How does a small protein grip a surface that is both greasy and charged? Our target, a lipocalin-like domain-containing protein from Sphingomonadaceae, mixes aromatic and aliphatic side chains with arginines and acids. Covering the first kind can pay, but burying a charge without a partner costs.

The target sequence: MAERFIGEPILADLTDTERFCGSWALVSWERFRDGAFLEYPLGSAPVGLLTYDPAGFMQVQMVARARSLPTFRNPRDAAHASLRDQQPPPAQALELTRAYQSFAGYAGRFEVDEASQVIRHHLWTGIDPRLVAAVQERVYRFVDDDTLILRIRPYPVEGVAHHDVILWRRVTAATLRDADVDRRPISGSDVAT

Our starting minibinder, 63 residues long: MSRRSRRRLPARVRLTPVGSDEPVVAEVDLYDVELLPLVPIDDFGRIDAKVRIAGREYYMRFL

Modelled complex:
């Protein structure tokens, strides 16, 4: 065993861009109003995956752990009849709203500004079409090699400052076995008919 | 089948009356809920669902 291979300090020489690269599992998303905890936007046990790659791309999905199945038809089973001829019942619009409220997702390029400790996401797409070409700024902090905090700077809601704190954990082989999403309805009825 | 056409579509929700900060948890029949214009609330693409139920307006979150 050669001693000079012990303590190779490769981990100490990474740029912050390089430290971002990889995949991160969502631990928590907290929202604060005027400095006090307000809510968990996706509940207290959200599931999510954030990926930064060396080519400069990022993508993220964040979801509430339990989501109700909608009663409207699956698009892949879609009435092959024209969608133009269908009017969704008012309740279907609300079921779509439920699905929309339980999910956040977007993708684009990223860049890291180490001097200001900001990562910028230059979005191509997202769940809201208005995210196209948006630039998101997140103040970042690496708590350790495997723990990342992203924070949204204060923004006004009805004149009161709000901010968000999102905690991420680096994905390893062990974390992959724990990263499942409960897609079943609350009722748990998977016995058809 | 229960009633023909499933006249009820129950959901558990948190309702916050517009102008109040006191939410209540309720079960609502989505067929009784009128969806109003949505309100964007952040740069994640999140929205509040503003609704009218029995003539009163609420912000509604599904539980």
């Amino acid at each position: 065993m050669a001693e000079r291979f012990i303590g190779e300090p490769i981990l100490a020489d990474l740029t912050d861009t390089e430290r971002f690269c990889g995949s991160w599992a969502l631990v928590s998303w907290e929202r604060f109003r005027d400095g006090a905890f307000l809510e968990y936007p996706l509940g207290s046990a959200p599931v999510g995956l954030l990926t930064y790659d060396p080519a400069g791309f990022m993508q993220v999905q964040m979801v509430a752990r339990a989501r109700s199945l909608p009663t409207f038809r699956n698009p892949r089973d879609a009435a092959h009849a024209s969608l133009r001829d269908q009017q969704p019942p008012p309740a279907q619009a609300l079921e779509l709203t439920r699905a929309y409220q339980s999910f956040a997702g977007y993708a684009g390029r990223f860049e890291v500004d180490e001097a200001s400790q900001v990562i910028r996401h230059h979005l191509w797409t997202g769940i809201d079409p208005r995210l196209v070409a948006a630039v998101q700024e997140r103040v970042y902090r690496f708590v350790d090699d495997d723990t990342l905090i992203l924070r949204i700077r204060p923004y006004p809601v009805e004149g009161v400052a709000h901010h968000d704190v999102i905690l991420w954990r680096r994905v390893t082989a062990a974390t992959l076995r724990d990263a499942d999403v409960d897609r079943r309805p609350i009722s748990g009825s998977d016995v058809a008919t | 089948m229960s009633r023909r056409s499933r006249r009820r579509l129950p959901a558990r929700v948190r309702l916050t009356p517009v102008g109040s900060d006191e939410p209540v948890v309720a079960e609502v029949d989505l067929y009784d809920v009128e969806l109003l214009p949505l309100v964007p609330i952040d740069d994640f693409g999140r929205i509040d669902a503003k609704v009218r139920i029995a003539g009163r307006e609420y912000y509604m979150r599904f539980l």

Every structure and binding verdict here comes from prediction, and none from measurement. The starting design has no reliable docked position. Each candidate edits the parent sequence, meaning the best binder so far.

Problem: Tell me if Arg6Gly/Arg46Gln compromises binding.

Solution: It doesn't; predicted binding strengthens, and both edits enter the parent sequence. The binder now settles into place, with Gln46 in a loop that lies against target Trp29, its amide hydrogen-bonding to the backbone of target Phe103. Gly6 makes no lasting contact. Shedding positive charge may help near the target's arginines, though we cannot divide the credit.

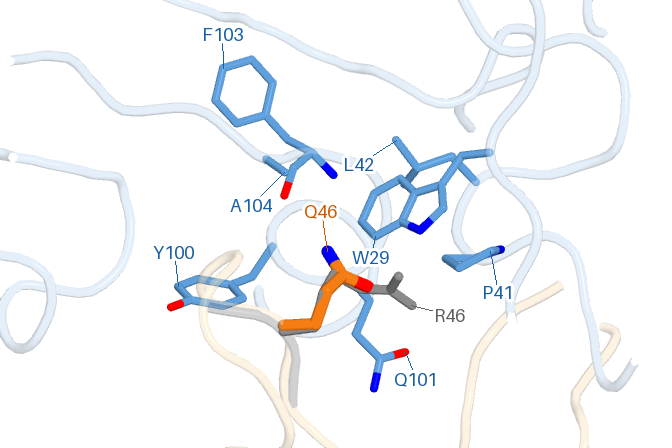
Arg46Gln near target Trp29 and Phe103, with the old side chain gray, the new one orange and target residues blue. Only one of the repeated predictions is pictured each time, with dashes for its possible hydrogen bonds; the text follows the consensus of the predictions, so the two can differ.

Problem: Suppose someone swaps in Asp42Tyr/Gly45Glu. Is that an upgrade?

Solution: No, a large predicted downgrade. In the parent's loop, Asp42 forms a salt bridge with target Arg31, and the backbone of Gly45 hydrogen-bonds to target Tyr100. The candidate cannot be placed reliably. Tyrosine gives up the charge pair and glutamate may crowd the loop; either could be responsible.

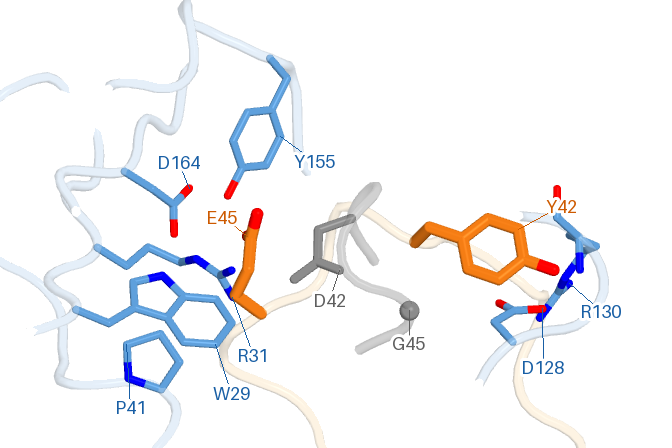
Asp42Tyr/Gly45Glu laid onto the parent's pose, near target Trp29, Arg31 and Tyr155.

Problem: Is the Phe44Trp/Gln46Tyr variant going to bind worse?

Solution: Yes, worse by prediction. Binder Phe44 sits among target Trp29, Met62, Tyr106, Arg138, Ile152, Asp164 and Ile166, with Gln46 also against Trp29. With both enlarged, no dependable pose remains, perhaps for lack of room.

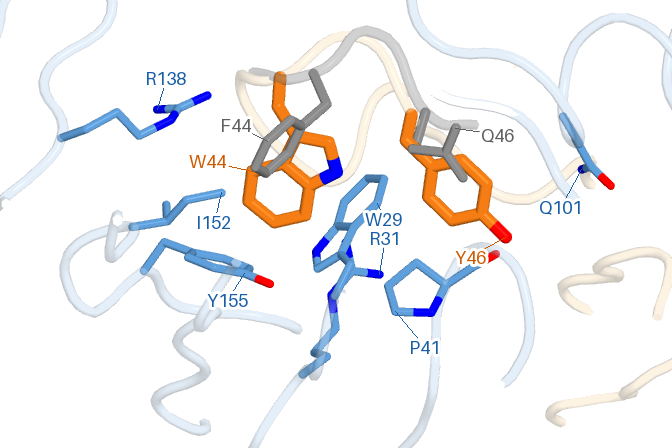
Phe44Trp/Gln46Tyr near target Trp29, Arg138 and Ile152.

Problem: Tell me whether Pro37Gly/Ile47Ala leaves binding better or worse.

Solution: Far better in the model, so we keep both. Strand position 37 has no steady hold on the target before or after. Ala47 gives up isoleucine's packing on target Tyr100 but retains the backbone hydrogen bond to target Gln101, and binder Gln46 now bonds to Gln101's backbone. A smaller side chain may let the strand seat better, or replacing proline may relax it.

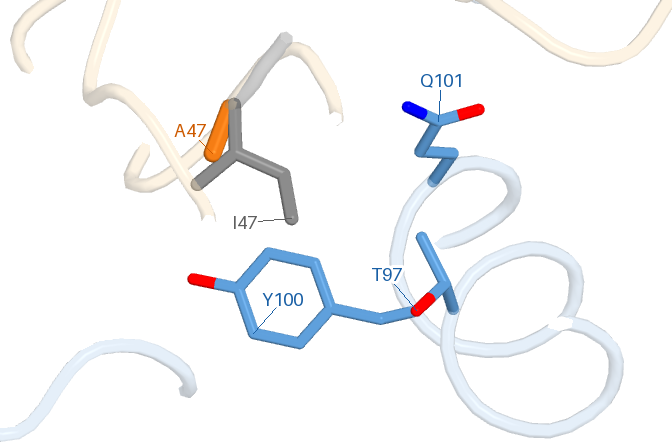
Ile47Ala beside target Thr97, Tyr100 and Gln101.

Problem: Weaker or stronger: the binder with Arg14Gly/Gln46Arg?

Solution: Weaker, the prediction says. Gly14 forfeits a salt bridge from the first strand to target Glu39. Arg46 still lies on target Trp29, and adds packing and a hydrogen bond at target Pro41, but it brings positive charge close to target Arg31. Both electrostatic changes plausibly hurt.

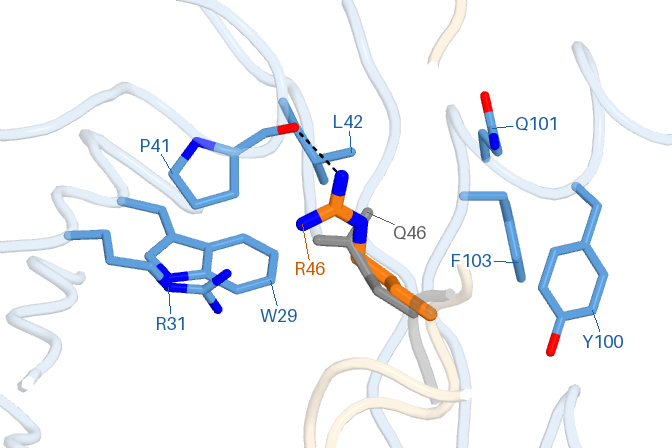
Gln46Arg near target Trp29, Arg31 and Pro41.

Problem: Would the binder do better or worse after Ala49Ser/Phe62Trp?

Solution: Much worse, as modelled. Ala49 only grazes target Thr97 and Gln101, whereas Ser49 hydrogen-bonds to both. Binder Phe62 rests on the target helix at Leu94, Thr97 and Arg98; Trp62 shifts its packing to Glu95 and Arg98 and hydrogen-bonds to Leu94 and Thr97. The added bonds do not explain the loss, though polar groups may be a poor exchange for nonpolar fit.

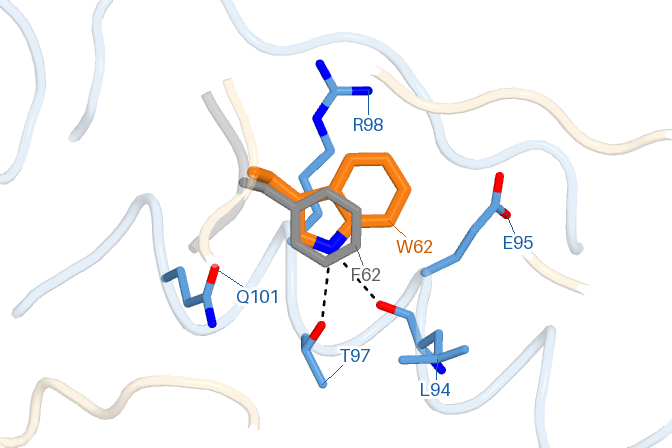
Phe62Trp against target Leu94, Glu95, Thr97 and Arg98.

Problem: Tell me if Asp48Glu compromises binding.

Solution: No, predicted binding is intact, but without a gain the parent stays. On its strand, Asp48 just brushes target Gln101, while the longer Glu48 approaches the like charge of target Glu39. Binder Gln46 switches its bond from target Gln101 to Phe103. Neither change seems to count for much.

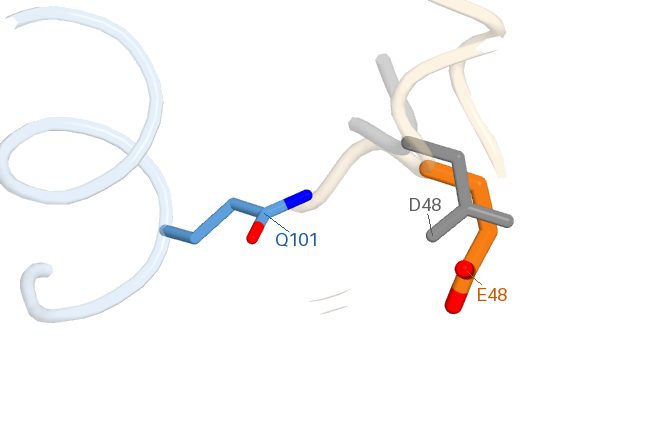
Asp48Glu beside target Gln101.

Problem: Suppose we swap in Tyr31Glu/Asp43Glu. An upgrade?

Solution: No, a computed downgrade. Binder Tyr31 packs on target Ala91, which Glu31 hardly reaches, and binder Leu9 loses its packing on target Glu95. Glu43 keeps both of aspartate's links, a backbone hydrogen bond to target Gln136 and a salt bridge to target Arg138. The cost could lie in the new charge at 31 or the extra length at 43.

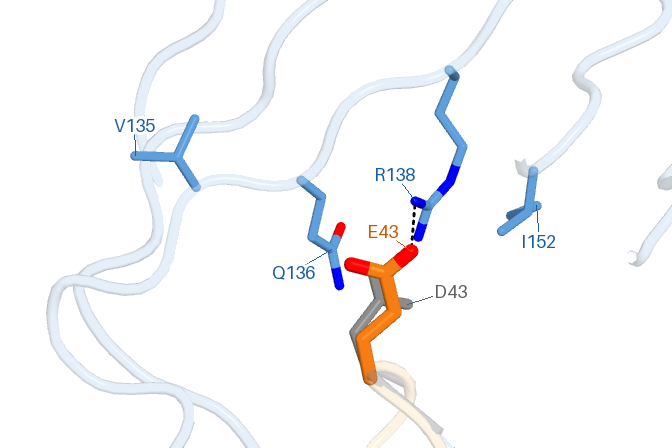
Asp43Glu near target Gln136 and Arg138.

Problem: Is the Gln46Glu/Phe62Val variant going to bind worse?

Solution: Yes, far worse in the prediction, with no trustworthy pose. Glutamate puts a charge where binder Gln46 lies on target Trp29, and loses the amide that can donate a hydrogen bond to the target backbone. Valine offers less surface than Phe62 to the helix around target Leu94. Either loss might be enough.

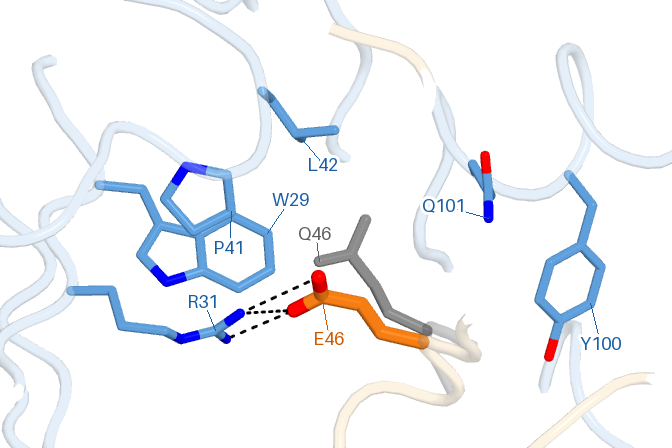
Gln46Glu near target Trp29, Tyr100 and Gln101.

Problem: Tell me whether Leu9Asn leaves binding better or worse than the parent's.

Solution: Neither; predicted binding looks about equal, and we stay with leucine. This loop residue trades packing on target Glu95 for a hydrogen bond to it, apparently an even exchange.

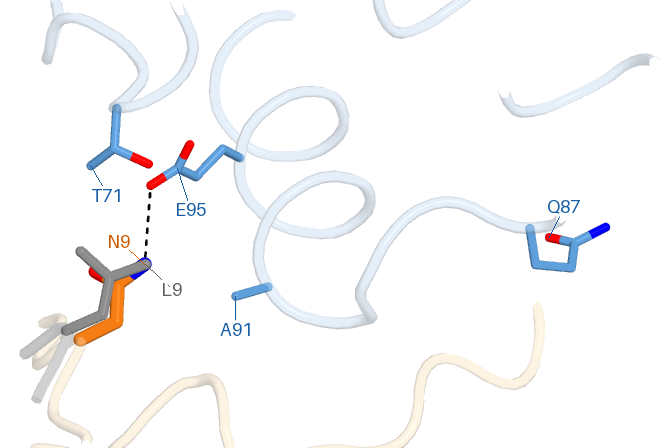
Leu9Asn near target Thr71 and Glu95.

Problem: Weaker or stronger: the binder with Tyr31Asn?

Solution: Neither, by prediction, so the parent stands. Asn31 lets go of target Ala91, and binder Leu9 again comes off target Glu95. Those contacts thus look dispensable, which suggests that their loss alone does not explain Tyr31Glu/Asp43Glu.

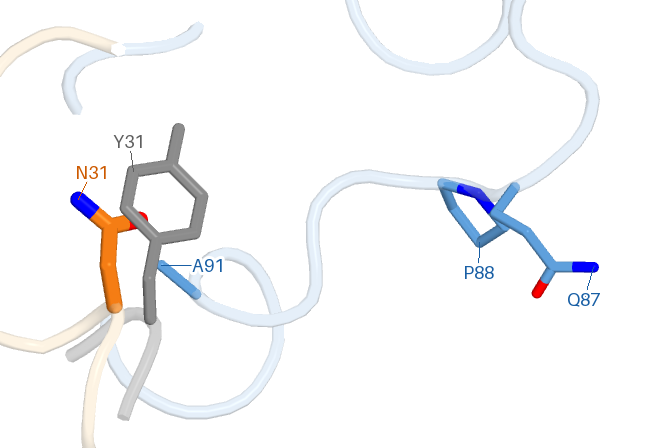
Tyr31Asn near target Pro88 and Ala91.

Problem: Would the binder do better or worse after Pro40Asp/Ile41Met?

Solution: Worse, the model suggests. Binder Pro40 packs on target Arg130, and Asp40 finds no stable partner despite its complementary charge. Ile41 lightly touches target Arg31, Tyr155 and Val157, whereas Met41 moves to Asp128 and Arg130. Binder Gln46 also stops packing on target Trp29, so the whole loop may have shifted.

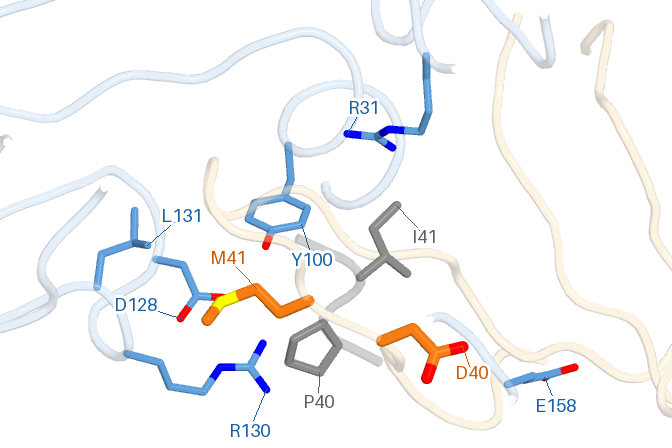
Pro40Asp/Ile41Met near target Arg31, Asp128 and Arg130.

Problem: Tell me if Phe44Leu compromises binding.

Solution: It doesn't; it strengthens predicted binding and joins the parent sequence. Leu44 keeps target Trp29, Tyr106 and Ile152 while dropping phenylalanine's other contacts, and binder Gln46 bonds to the backbone of target Phe103 instead of Gln101. This single edit suggests that the pocket prefers a smaller hydrophobic group: touching more residues need not mean fitting better.

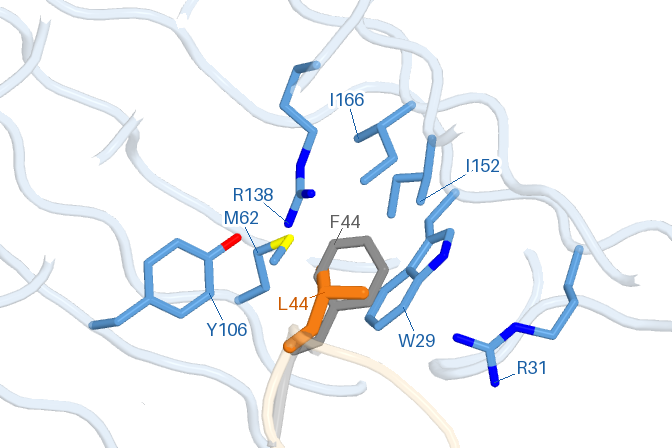
Phe44Leu among target Trp29, Tyr106 and Ile152.

Problem: Suppose someone swaps in Arg7Ser/Tyr59Phe. Is that an upgrade?

Solution: No, more of a wash in the model, and we keep neither. Loop position 7 makes no persistent contact as either residue. On the last strand, Phe59 retains the packing on target Glu158 without tyrosine's hydrogen bond, so the hydroxyl seems optional.

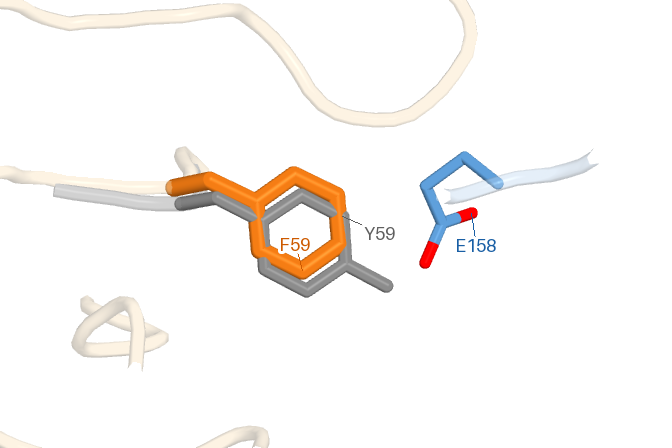
Tyr59Phe beside target Glu158.

Problem: Is the Ile41Tyr variant going to bind worse?

Solution: Yes, it is expected to. Binder Ile41 packs on target Val157; Tyr41 does too, and adds packing and a hydrogen bond with target Arg31. That arginine is the salt-bridge partner of binder Asp42, so the bulky ring may intrude on a good arrangement.

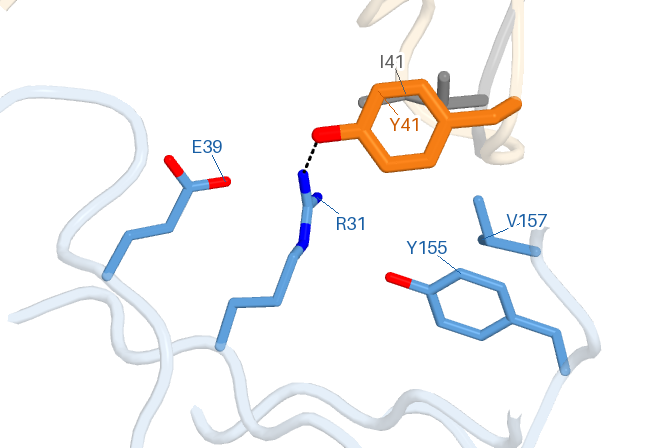
Ile41Tyr near target Arg31 and Val157.

Problem: Tell me whether Arg7Val leaves binding better or worse.

Solution: Far worse by prediction, and the binder no longer docks convincingly. The contacts offer no explanation: binder Arg7 has no steady target partner, and serine is tolerated there alongside Tyr59Phe.

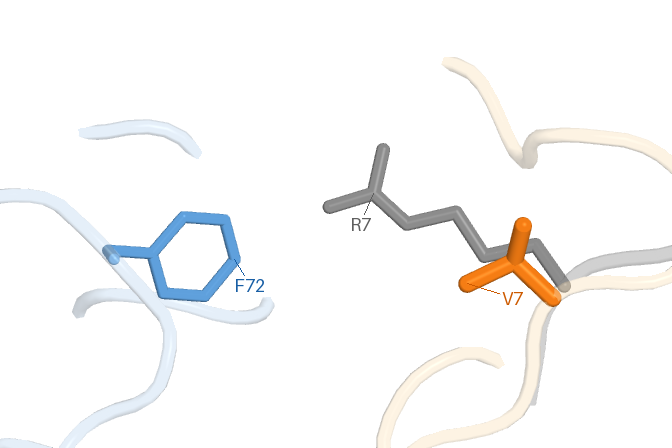
Arg7Val laid onto the parent's pose, near target Phe72.

The best design therefore carries Arg6Gly/Pro37Gly/Phe44Leu/Arg46Gln/Ile47Ala. It has a confidently modelled interface and is predicted to bind far better than the start.

Its sequence: MSRRSGRRLPARVRLTPVGSDEPVVAEVDLYDVELLGLVPIDDLGQADAKVRIAGREYYMRFL

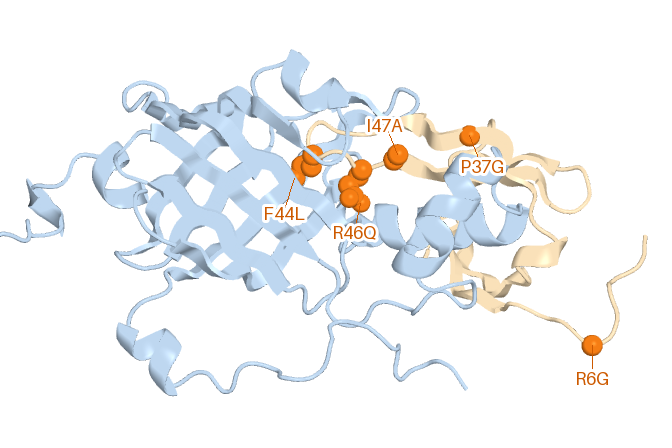
The final complex, target pale blue and binder pale orange, with side chains that differ from the start as orange spheres.

So what does this target want? The predictions favor an interface centered on binder residues 40 to 47. They keep Pro40 against target Arg130, a compact hydrophobic Ile41 on target Val157, and aspartates at 42 and 43 paired with target Arg31 and Arg138. They prefer leucine at 44, among target Trp29, Tyr106 and Ile152, and a neutral amide at 46 that can bond to the target backbone. Small residues at 45 and 47 accompany backbone bonds to target Tyr100 and Gln101. Farther out, Phe62 covers the helix at target Leu94 and Arg14 pairs with target Glu39, although several of these preferences rest on paired edits.

Binder positions 9, 31, 48 and 59 accept at least some change. The predictions argue against bulky rings at 41 and 44, and against valine at 7 for reasons unknown. More tentatively, they discourage charge at 46 and either enlarging or shrinking Phe62. Throughout, they favor side chains that fit over those that merely add contacts.